The target is a sigma-70 family RNA polymerase sigma factor from an unclassified Janthinobacterium.

Target sequence: MDLVREDSPEEICSAMETGMEVVRFVANLSPPLKKALLLREEEGMSYDEIAIKMECPMGTVRSRIHRARAEIRKILEKDQ

Starting antibody Fv, numbered sequentially along its heavy (H:) and light (L:) chains: VH: QVQLVQSGAEVKKPGSSVKVSCKASGYTFTGYHMHWVRQAPGQGLEWMGWISPYSGTTQYNEKFKGRVTITADKSTSTAYMELSSLRSEDTAVYYCARGLFHPDYWGQGTTVTVSS VL: DIQMTQSPSSLSASVGDRVTITCKASQNVMDYAAWYQQKPGKAPKSLISSASILSSGVPSRFSGSGSGTDFTLTISSLQPEDFATYFCQQYDERPLTFGQGTKVEIK

A model of the two together, with the target as the first chain:
Amino acid sequence: MDLVREDSPEEICSAMETGMEVVRFVANLSPPLKKALLLREEEGMSYDEIAIKMECPMGTVRSRIHRARAEIRKILEKDQ
Amino acid sequence: QVQLVQSGAEVKKPGSSVKVSCKASGYTFTGYHMHWVRQAPGQGLEWMGWISPYSGTTQYNEKFKGRVTITADKSTSTAYMELSSLRSEDTAVYYCARGLFHPDYWGQGTTVTVSS
Amino acid sequence: DIQMTQSPSSLSASVGDRVTITCKASQNVMDYAAWYQQKPGKAPKSLISSASILSSGVPSRFSGSGSGTDFTLTISSLQPEDFATYFCQQYDERPLTFGQGTKVEIK
């Protein structure tokens, strides 16, 4: 699943009840964190590799992604 | 309510392929990953991979490298898992399971028996 | 691959007992741990995610704790419907990996 996309009107309407908060949350992430999150979740890249690619400490990458995943989980739990 | 309905049991010969389907309903199909997990008789659970039905992006367990293909059809809300070059040790129940980071809702399972 | 090792592999208990199952990861997975319940002939059912968060509809007698490498599933007062096999699972790294299972049987 892509967490951030410009979708067709029908997909946007379909996502309003279940995923609009997630889309808004991910869209408001800083570009580096958004990229790091997608590299981790979509590409399966290691935290070390992400840290090197983004030129920041690995611990910072891990903690930010952890917080982002926790917020996304809370949003998805509201979807029954 | 979330439902995942899988295709029926299959009996296969070694060297052949099997394709299991998983029809999803009760949620936005493109909003979650679809995982595939198998369970050999009397054994634990083994993750095979997942697909994002939205983008078509996949991740596979390296153990099945080159033998597993996971696909999704957005128009029918159906995911598929095809396992090729079957061996007797591929005898298992194959599950589809919805989830974003990990499986959360599971299909009923499809028994695949590989016998020589 | 991250190994998840459950203990015990099986246990016998009576209705009303407090049951504790542990799971050890071969490396730090933070709180990316889930627990599943599986009854014979049925698909697994999600119980816990993020080490301690109950899935919707799961009775409050189930609880999870832990972070890093050590995780615990507790059933505070075992009920007849809780006799099943329980699996832990990590989702920090791919491939996702499960513990070997703990069978909870009637004493």
């Amino acid at each position: 699943m892509d967490l951030v996309r410009e979708d067709s009107p029908e997909e946007i309407c379909s996502a309003m009840e279940t995923g609009m908060e997630v889309v808004r949350f991910v869209a408001n992430l800083s570009p580096p964190l958004k990229k790091a999150l997608l590299l981790r979740e979509e590409e399966g890249m290691s935290y070390d590799e992400i840290a090197i690619k983004m030129e920041c400490p690995m611990g910072t990458v891990r903690s930010r992604i952890h917080r982002a995943r926790a917020e996304i989980r809370k949003i998805l739990e509201k979807d029954q | 309510q979330v439902q995942l309905v899988q295709s029926g049991a299959e009996v296969k010969k070694p060297g052949s392929s099997v394709k299991v389907s998983c029809k999803a309903s009760g949620y936005t199909f493109t909003g979650y990953h679809m995982h595939w997990v198998r369970q050999a008789p009397g054994q634990g659970l083994e993750w095979m991979g997942w697909i994002s039905p939205y983008s078509g992006t996949t991740q596979y367990n390296e153990k099945f490298k080159g033998r597993v293909t996971i696909t999704a059809d957005k128009s029918t809300s159906t995911a598929y898992m095809e396992l090729s070059s079957l061996r007797s040790e591929d005898t298992a129940v194959y599950y589809c399971a919805r989830g974003l980071f990990h499986p959360d809702y599971w299909g009923q399972g499809t028994t695949v028996t590989v016998s020589s | 691959d991250i190994q998840m090792t459950q203990s015990p592999s099986s246990l016998s208990a009576s209705v009303g007992d407090r049951v504790t199952i542990t799971c050890k990861a071969s490396q730090n997975v933070m709180d990316y741990a889930a627990w599943y319940q599986q009854k014979p002939g049925k698909a697994p059912k999600s119980l816990i995610s993020s080490a301690s968060i109950l899935s919707s509809g799961v009775p409050s007698r189930f609880s999870g704790s832990g972070s890093g490498t050590d995780f615990t599933l507790t059933i505070s007062s075992l009920q007849p419907e809780d006799f099943a096999t329980y699996f832990c699972q990590q989702y920090d790294e791919r491939p996702l990996t499960f513990g070997q299972g703990t069978k909870v049987e009637i004493k």

All structures and binding effects described here are computational predictions, not laboratory measurements.

The first mutant changes H: phenylalanine 101 to tryptophan, and predicted binding is essentially unchanged. In CDR-H3, either ring rests against the target's Glu41, Arg69 and Ile72. Tryptophan adds a hydrogen bond to Glu41, but other contacts drop out, including the bond from the L:Tyr91 backbone to target Arg69. The starting design remains the incumbent.

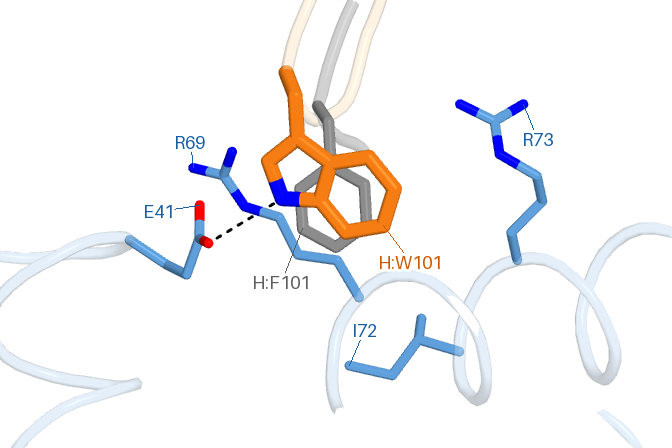
H: phenylalanine 101 to tryptophan, with the old side chain gray, the new one orange, and target Glu41, Arg69, Ile72 and Arg73 blue. The close-ups each come from a single predicted structure, whose polar contacts are dashed; the description keeps to bonds found in a majority of the models.

Mutating H: threonine 57 to asparagine is predicted to strengthen binding. The threonine in CDR-H2 only grazes target Glu42, whereas asparagine lies against it and hydrogen-bonds to its backbone. The pose shifts, bringing H:Ser52 into a hydrogen bond with Glu42 and L:Glu93 against target Tyr47. The longer amide side chain probably fits better here, though no single bond can be credited. This mutant becomes the incumbent.

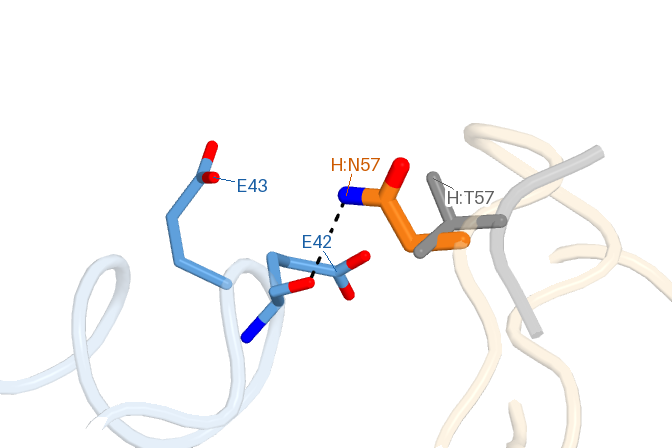
H: threonine 57 to asparagine, beside target Glu42 and Glu43.

With L: tyrosine 32 to valine, predicted binding is much weaker. The CDR-L1 tyrosine lies against target His66 and Arg69, and with valine the complex cannot be placed reliably. A short, branched side chain probably cannot replace the broad face that an aromatic ring offers histidine and arginine. Tyrosine stays.

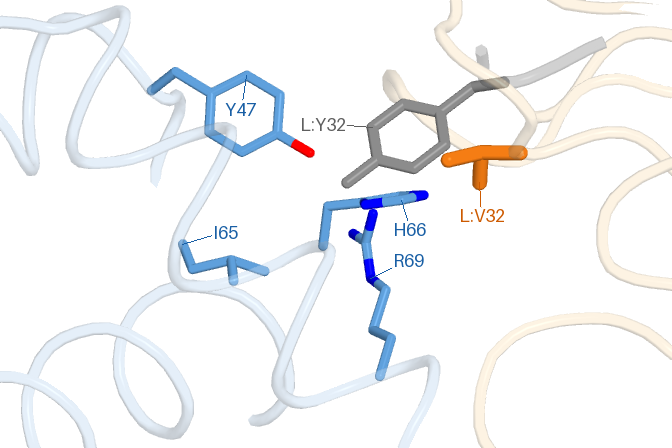
L: tyrosine 32 to valine, with target Tyr47, Ile65, His66 and Arg69.

The next mutant combines H: tyrosine 54 to histidine, H: phenylalanine 101 to aspartate and L: glutamate 93 to isoleucine. Predicted binding is greatly reduced. In the incumbent, H:Tyr54 touches target Met20, H:Phe101 sits among target Glu41, Arg69 and Ile72, and L:Glu93 forms a salt bridge with target Arg40 while leaning on Tyr47. The mutant has no dependable binding geometry. Trading a ring for a negative charge near Glu41 could be costly, as could losing the salt bridge, but the effects cannot be separated. None of the mutations is kept.

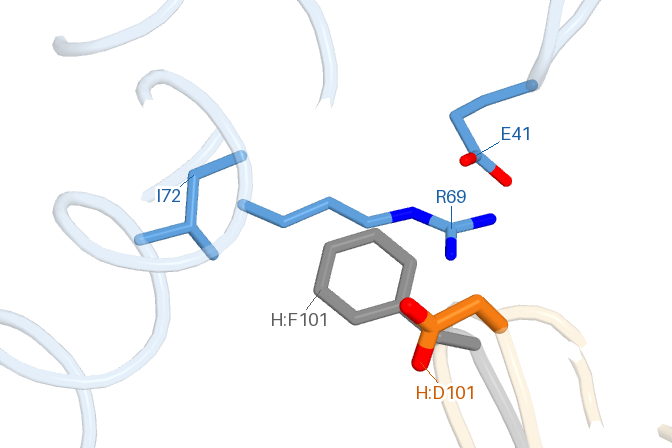
H: phenylalanine 101 to aspartate, with the mutant overlaid on the earlier design's pose near target Glu41, Arg69 and Ile72.

Changing L: arginine 94 to leucine leaves predicted binding about the same. This CDR-L3 arginine hydrogen-bonds to the backbone of target Arg40, but also holds a positive charge near Arg40 and Arg69. Leucine merely brushes target Arg40 and Gly44. Relief from repulsion may offset the lost bond, and the incumbent stands.

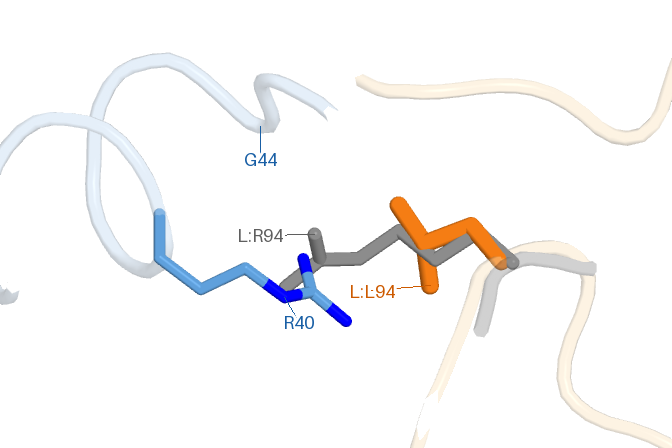
L: arginine 94 to leucine, with the old binder overlaid on the new pose near target Arg40 and Gly44.

For H: threonine 30 to tyrosine, predicted binding is unchanged. The larger CDR-H1 side chain settles against target Met20, which threonine hardly reaches, while the L:Asp92 backbone loses its hydrogen bond to target Tyr47. The exchange appears even, and threonine is retained.

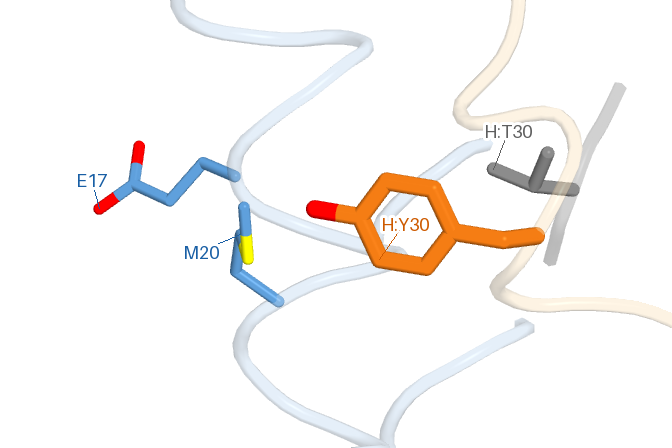
H: threonine 30 to tyrosine, near target Glu17 and Met20.

The mutation L: aspartate 31 to glutamate is predicted to weaken binding. Aspartate in CDR-L1 sits against target His66 and hydrogen-bonds to it, while glutamate forms a salt bridge with target Arg73 instead. L:Tyr32 trades its packing against His66 for a hydrogen bond, and L:Met30 loses contact with target Arg62. With the charge conserved, the shorter side chain seems to be what keeps this loop seated. Aspartate stays.

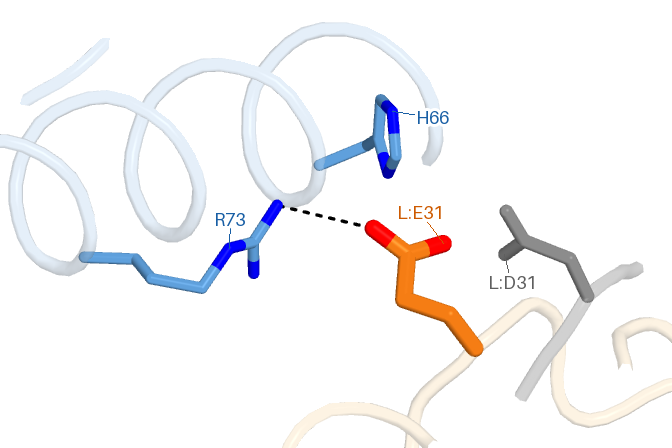
L: aspartate 31 to glutamate, with target His66 and Arg73.

With H: glycine 31 to tyrosine, predicted binding is improved. Glycine scarcely meets target Met20, but tyrosine spreads across Glu17, Gly19, Met20 and Val23 at the start of a target helix. The pose adjusts, and hydrogen bonds form from H:Thr28 to target Glu17 and from H:Tyr32 to the backbone of target Gly19. The ring likely anchors CDR-H1 on a partly nonpolar surface that was little used. This mutant is the new incumbent.

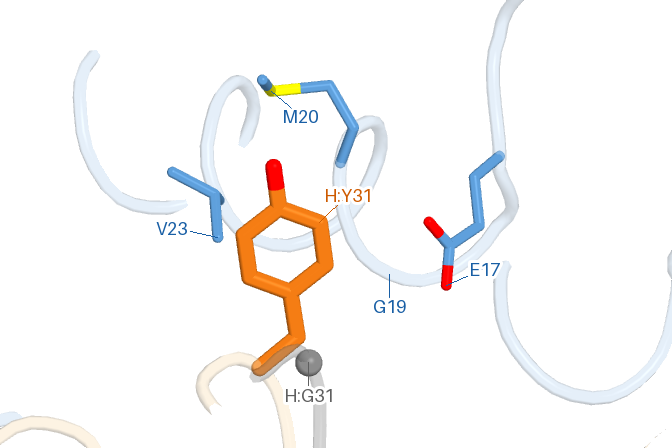
H: glycine 31 to tyrosine, with target Glu17, Gly19, Met20 and Val23.

Mutating H: histidine 102 to tyrosine makes no appreciable difference to predicted binding. The CDR-H3 histidine has no consistent partner, and tyrosine only skims target Arg73. New contacts from H:Thr30 to target Asp2 and from H:His33 to target Met1 bring no evident benefit. Histidine is kept.

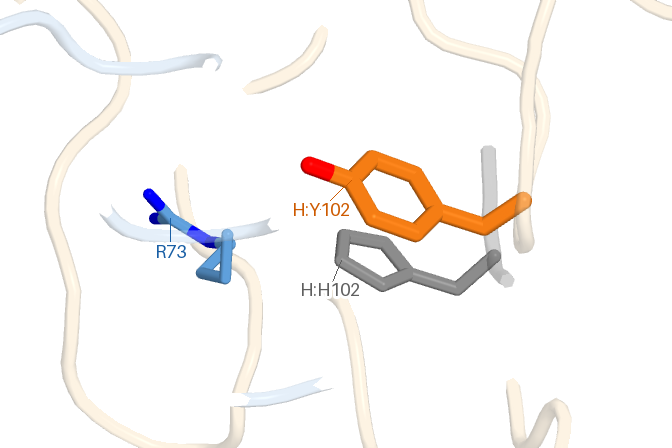
H: histidine 102 to tyrosine, near target Arg73.

Together, L: tyrosine 32 to threonine, L: serine 56 to histidine and L: tyrosine 91 to glycine reduce predicted binding. L:Thr32 gives up the ring's packing against target His66 and Arg69, and L:Gly91 loses the backbone hydrogen bond to Arg69, leaving both in only faint contact with that arginine. In CDR-L2, L:His56 still meets target Gln80 but lacks the serine's backbone bond to target Glu77. A looser fit around Arg69 is a plausible cause, although the mutations are not tested separately. The incumbent holds.

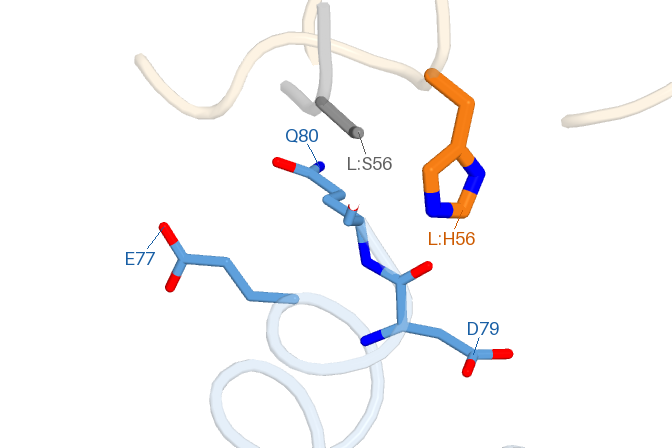
L: serine 56 to histidine, near target Glu77, Asp79 and Gln80.

Predicted binding stays level when the mutation is H: tyrosine 54 to glutamine. In the current pose, this CDR-H2 tyrosine is only at the fringe of target Glu42, and glutamine finds no lasting contact. A hydrogen bond from H:His33 to the backbone of target Glu41 disappears without apparent cost. The mutation is not carried forward.

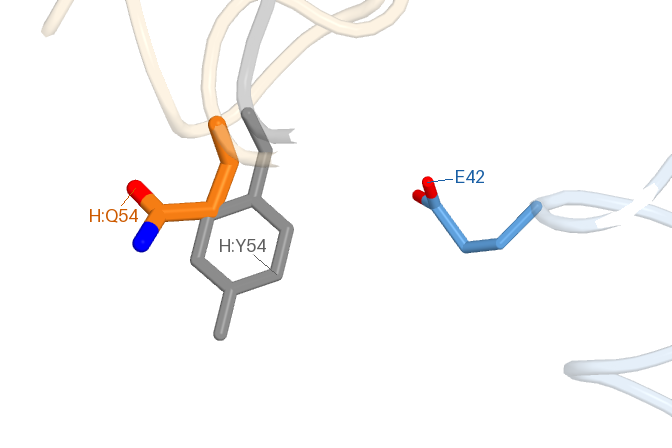
H: tyrosine 54 to glutamine, near target Glu42.

The next mutant carries H: serine 52 to valine, L: methionine 30 to glutamate and L: isoleucine 53 to alanine, and its predicted binding is stronger. H:Val52 replaces a hydrogen bond to target Glu42 with packing against the same residue. L:Glu30 forms a salt bridge with target Arg62, where methionine rested against Arg62 and His66. L:Ala53 keeps contact with target Arg73 using less bulk. An acid suits this arginine-rich face and may explain the gain, but the credit belongs to the set. All three mutations enter the incumbent.

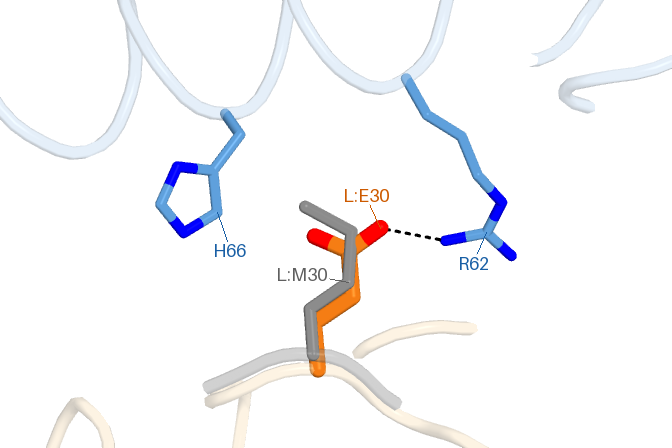
L: methionine 30 to glutamate, with target Arg62 and His66.

Combining L: alanine 53 to leucine, L: tyrosine 91 to tryptophan and L: aspartate 92 to glutamine is predicted to weaken binding sharply. L:Leu53 meets target Glu77 instead of Arg73, and L:Ser50 also lets go of Arg73, although other binder residues pick it up. L:Trp91 lies against target Arg69 without the former backbone hydrogen bond. L:Gln92 preserves hydrogen bonds to target Arg40 and Tyr47 but, being neutral, loses the salt bridge to Arg62. Lost charge and added bulk may both contribute, and the mutant is set aside.

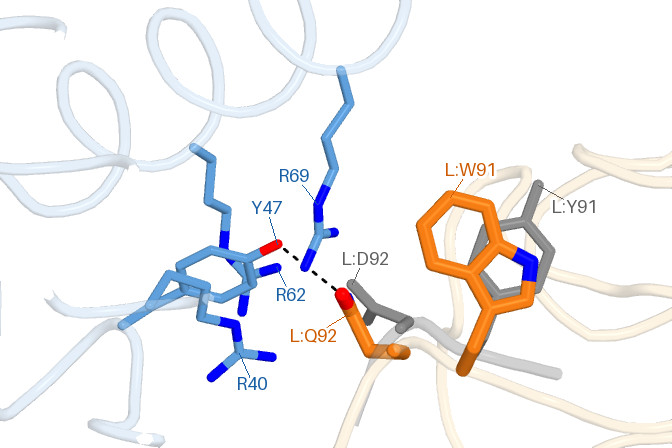
L: aspartate 92 to glutamine and L: tyrosine 91 to tryptophan, with target Arg40, Tyr47, Arg62 and Arg69.

With L: tyrosine 32 to asparagine, predicted binding is greatly reduced. Asparagine hydrogen-bonds to target Arg69 but does not reproduce the packing against His66 and Arg69, and the salt bridge from L:Glu93 to target Arg40 is lost. Alongside the valine and threonine mutants, this suggests that the site needs the ring's surface, for which a small polar group is no substitute. Tyrosine remains.

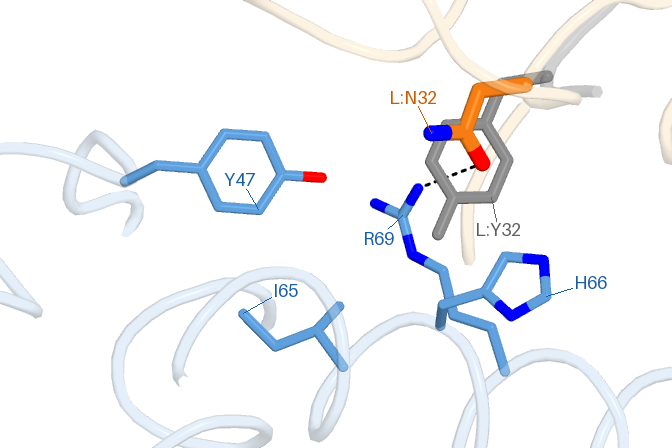
L: tyrosine 32 to asparagine, with target Tyr47, Ile65, His66 and Arg69.

Changing L: leucine 54 to isoleucine has no clear effect on predicted binding. Neither isomer makes a persistent contact with the target from this CDR-L2 position, which fits the neutral result. The incumbent keeps leucine.

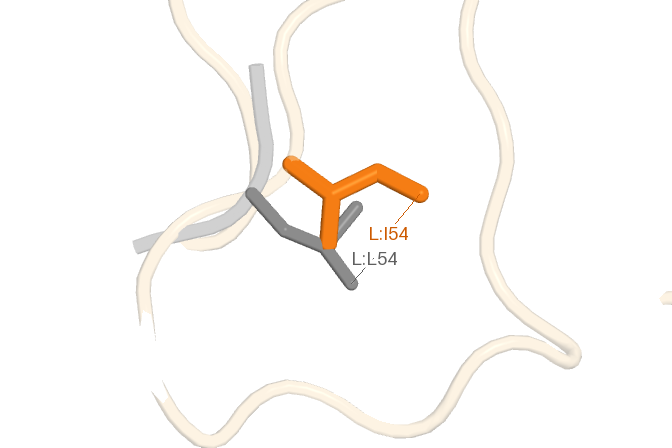
L: leucine 54 to isoleucine, with no target residue close enough to be drawn.

For H: asparagine 57 to serine, predicted binding is far weaker. Serine still hydrogen-bonds to the backbone of target Glu42. Elsewhere, H:Gln59 gains a bond to the backbone of target Glu43, and L:Glu93 comes away from target Tyr47. These modest changes do not explain so large a loss. Asparagine is retained.

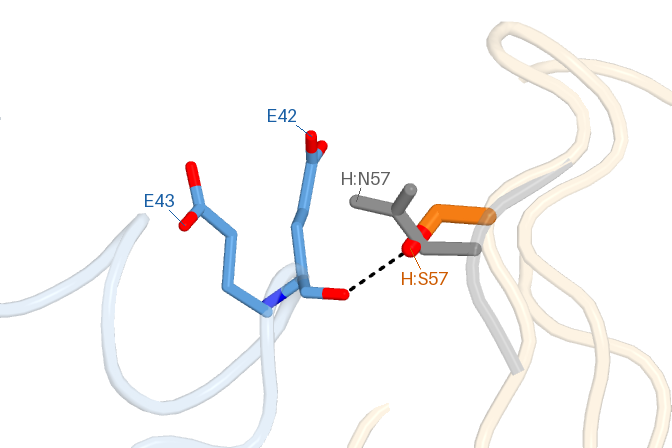
H: asparagine 57 to serine, beside target Glu42 and Glu43.

Mutating L: tyrosine 91 to phenylalanine leaves predicted binding unchanged. The hydrogen bond to target Arg69 comes from this CDR-L3 residue's backbone and survives, so the hydroxyl appears dispensable. H:Leu100 gains contact with target Val22 to no clear advantage, and tyrosine stays.

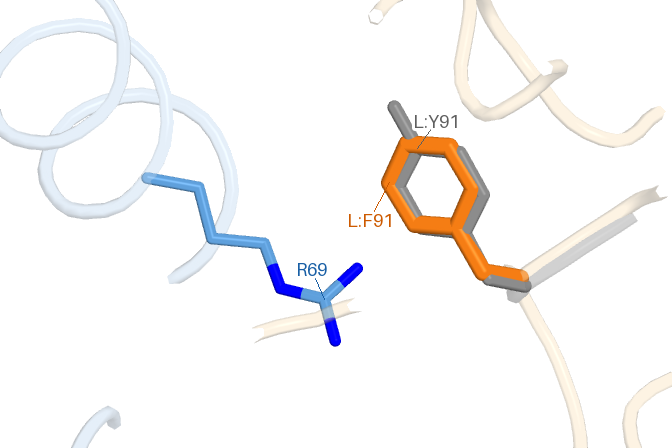
L: tyrosine 91 to phenylalanine, beside target Arg69.

The best design overall is the closing incumbent, whose predicted binding is much stronger than that of the starting Fv and whose interface is modelled with confidence. It carries H: glycine 31 to tyrosine, H: serine 52 to valine, H: threonine 57 to asparagine, L: methionine 30 to glutamate and L: isoleucine 53 to alanine.

Final sequence: VH: QVQLVQSGAEVKKPGSSVKVSCKASGYTFTYYHMHWVRQAPGQGLEWMGWIVPYSGNTQYNEKFKGRVTITADKSTSTAYMELSSLRSEDTAVYYCARGLFHPDYWGQGTTVTVSS VL: DIQMTQSPSSLSASVGDRVTITCKASQNVEDYAAWYQQKPGKAPKSLISSASALSSGVPSRFSGSGSGTDFTLTISSLQPEDFATYFCQQYDERPLTFGQGTKVEIK

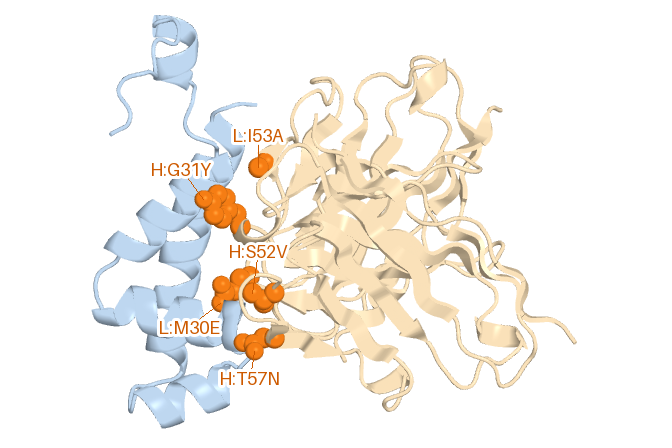
The whole final complex, with the target pale blue, the binder pale orange and the side chains that differ from the start as orange spheres.

The predictions favor a light chain that meets the target's basic face with an aromatic ring surrounded by acids. L:Tyr32 covers target His66 and Arg69, and the short L:Asp31 holds His66. L:Glu30, L:Asp92 and L:Glu93 pair with target Arg62, with L:Glu93 also reaching Arg40. At L:91, either tyrosine or phenylalanine preserves the backbone bond to target Arg69, and a small L:Ala53 suffices against target Arg73.

On the heavy chain, they favor tyrosine at H:31 over the target patch from Glu17 to Val23, and asparagine at H:57 beside target Glu42, accompanied in the best design by H:Val52. An aromatic residue at H:101, either phenylalanine or tryptophan, fits among target Glu41, Arg69 and Ile72, while H:Tyr32 and H:Leu100 cover target Leu76.

The predictions argue against shrinking L:Tyr32, lengthening L:Asp31 or replacing H:Asn57 with a small hydroxyl side chain. Less certainly, because the evidence comes from combined mutations, they disfavor an acid at H:101, glycine or tryptophan at L:91, and removing the charge at L:92 or L:93. The single mutations at H:30, H:54, H:102, L:54 and L:94 change little, and a new hydrogen bond or salt bridge does not by itself ensure stronger predicted binding, especially when it displaces existing packing.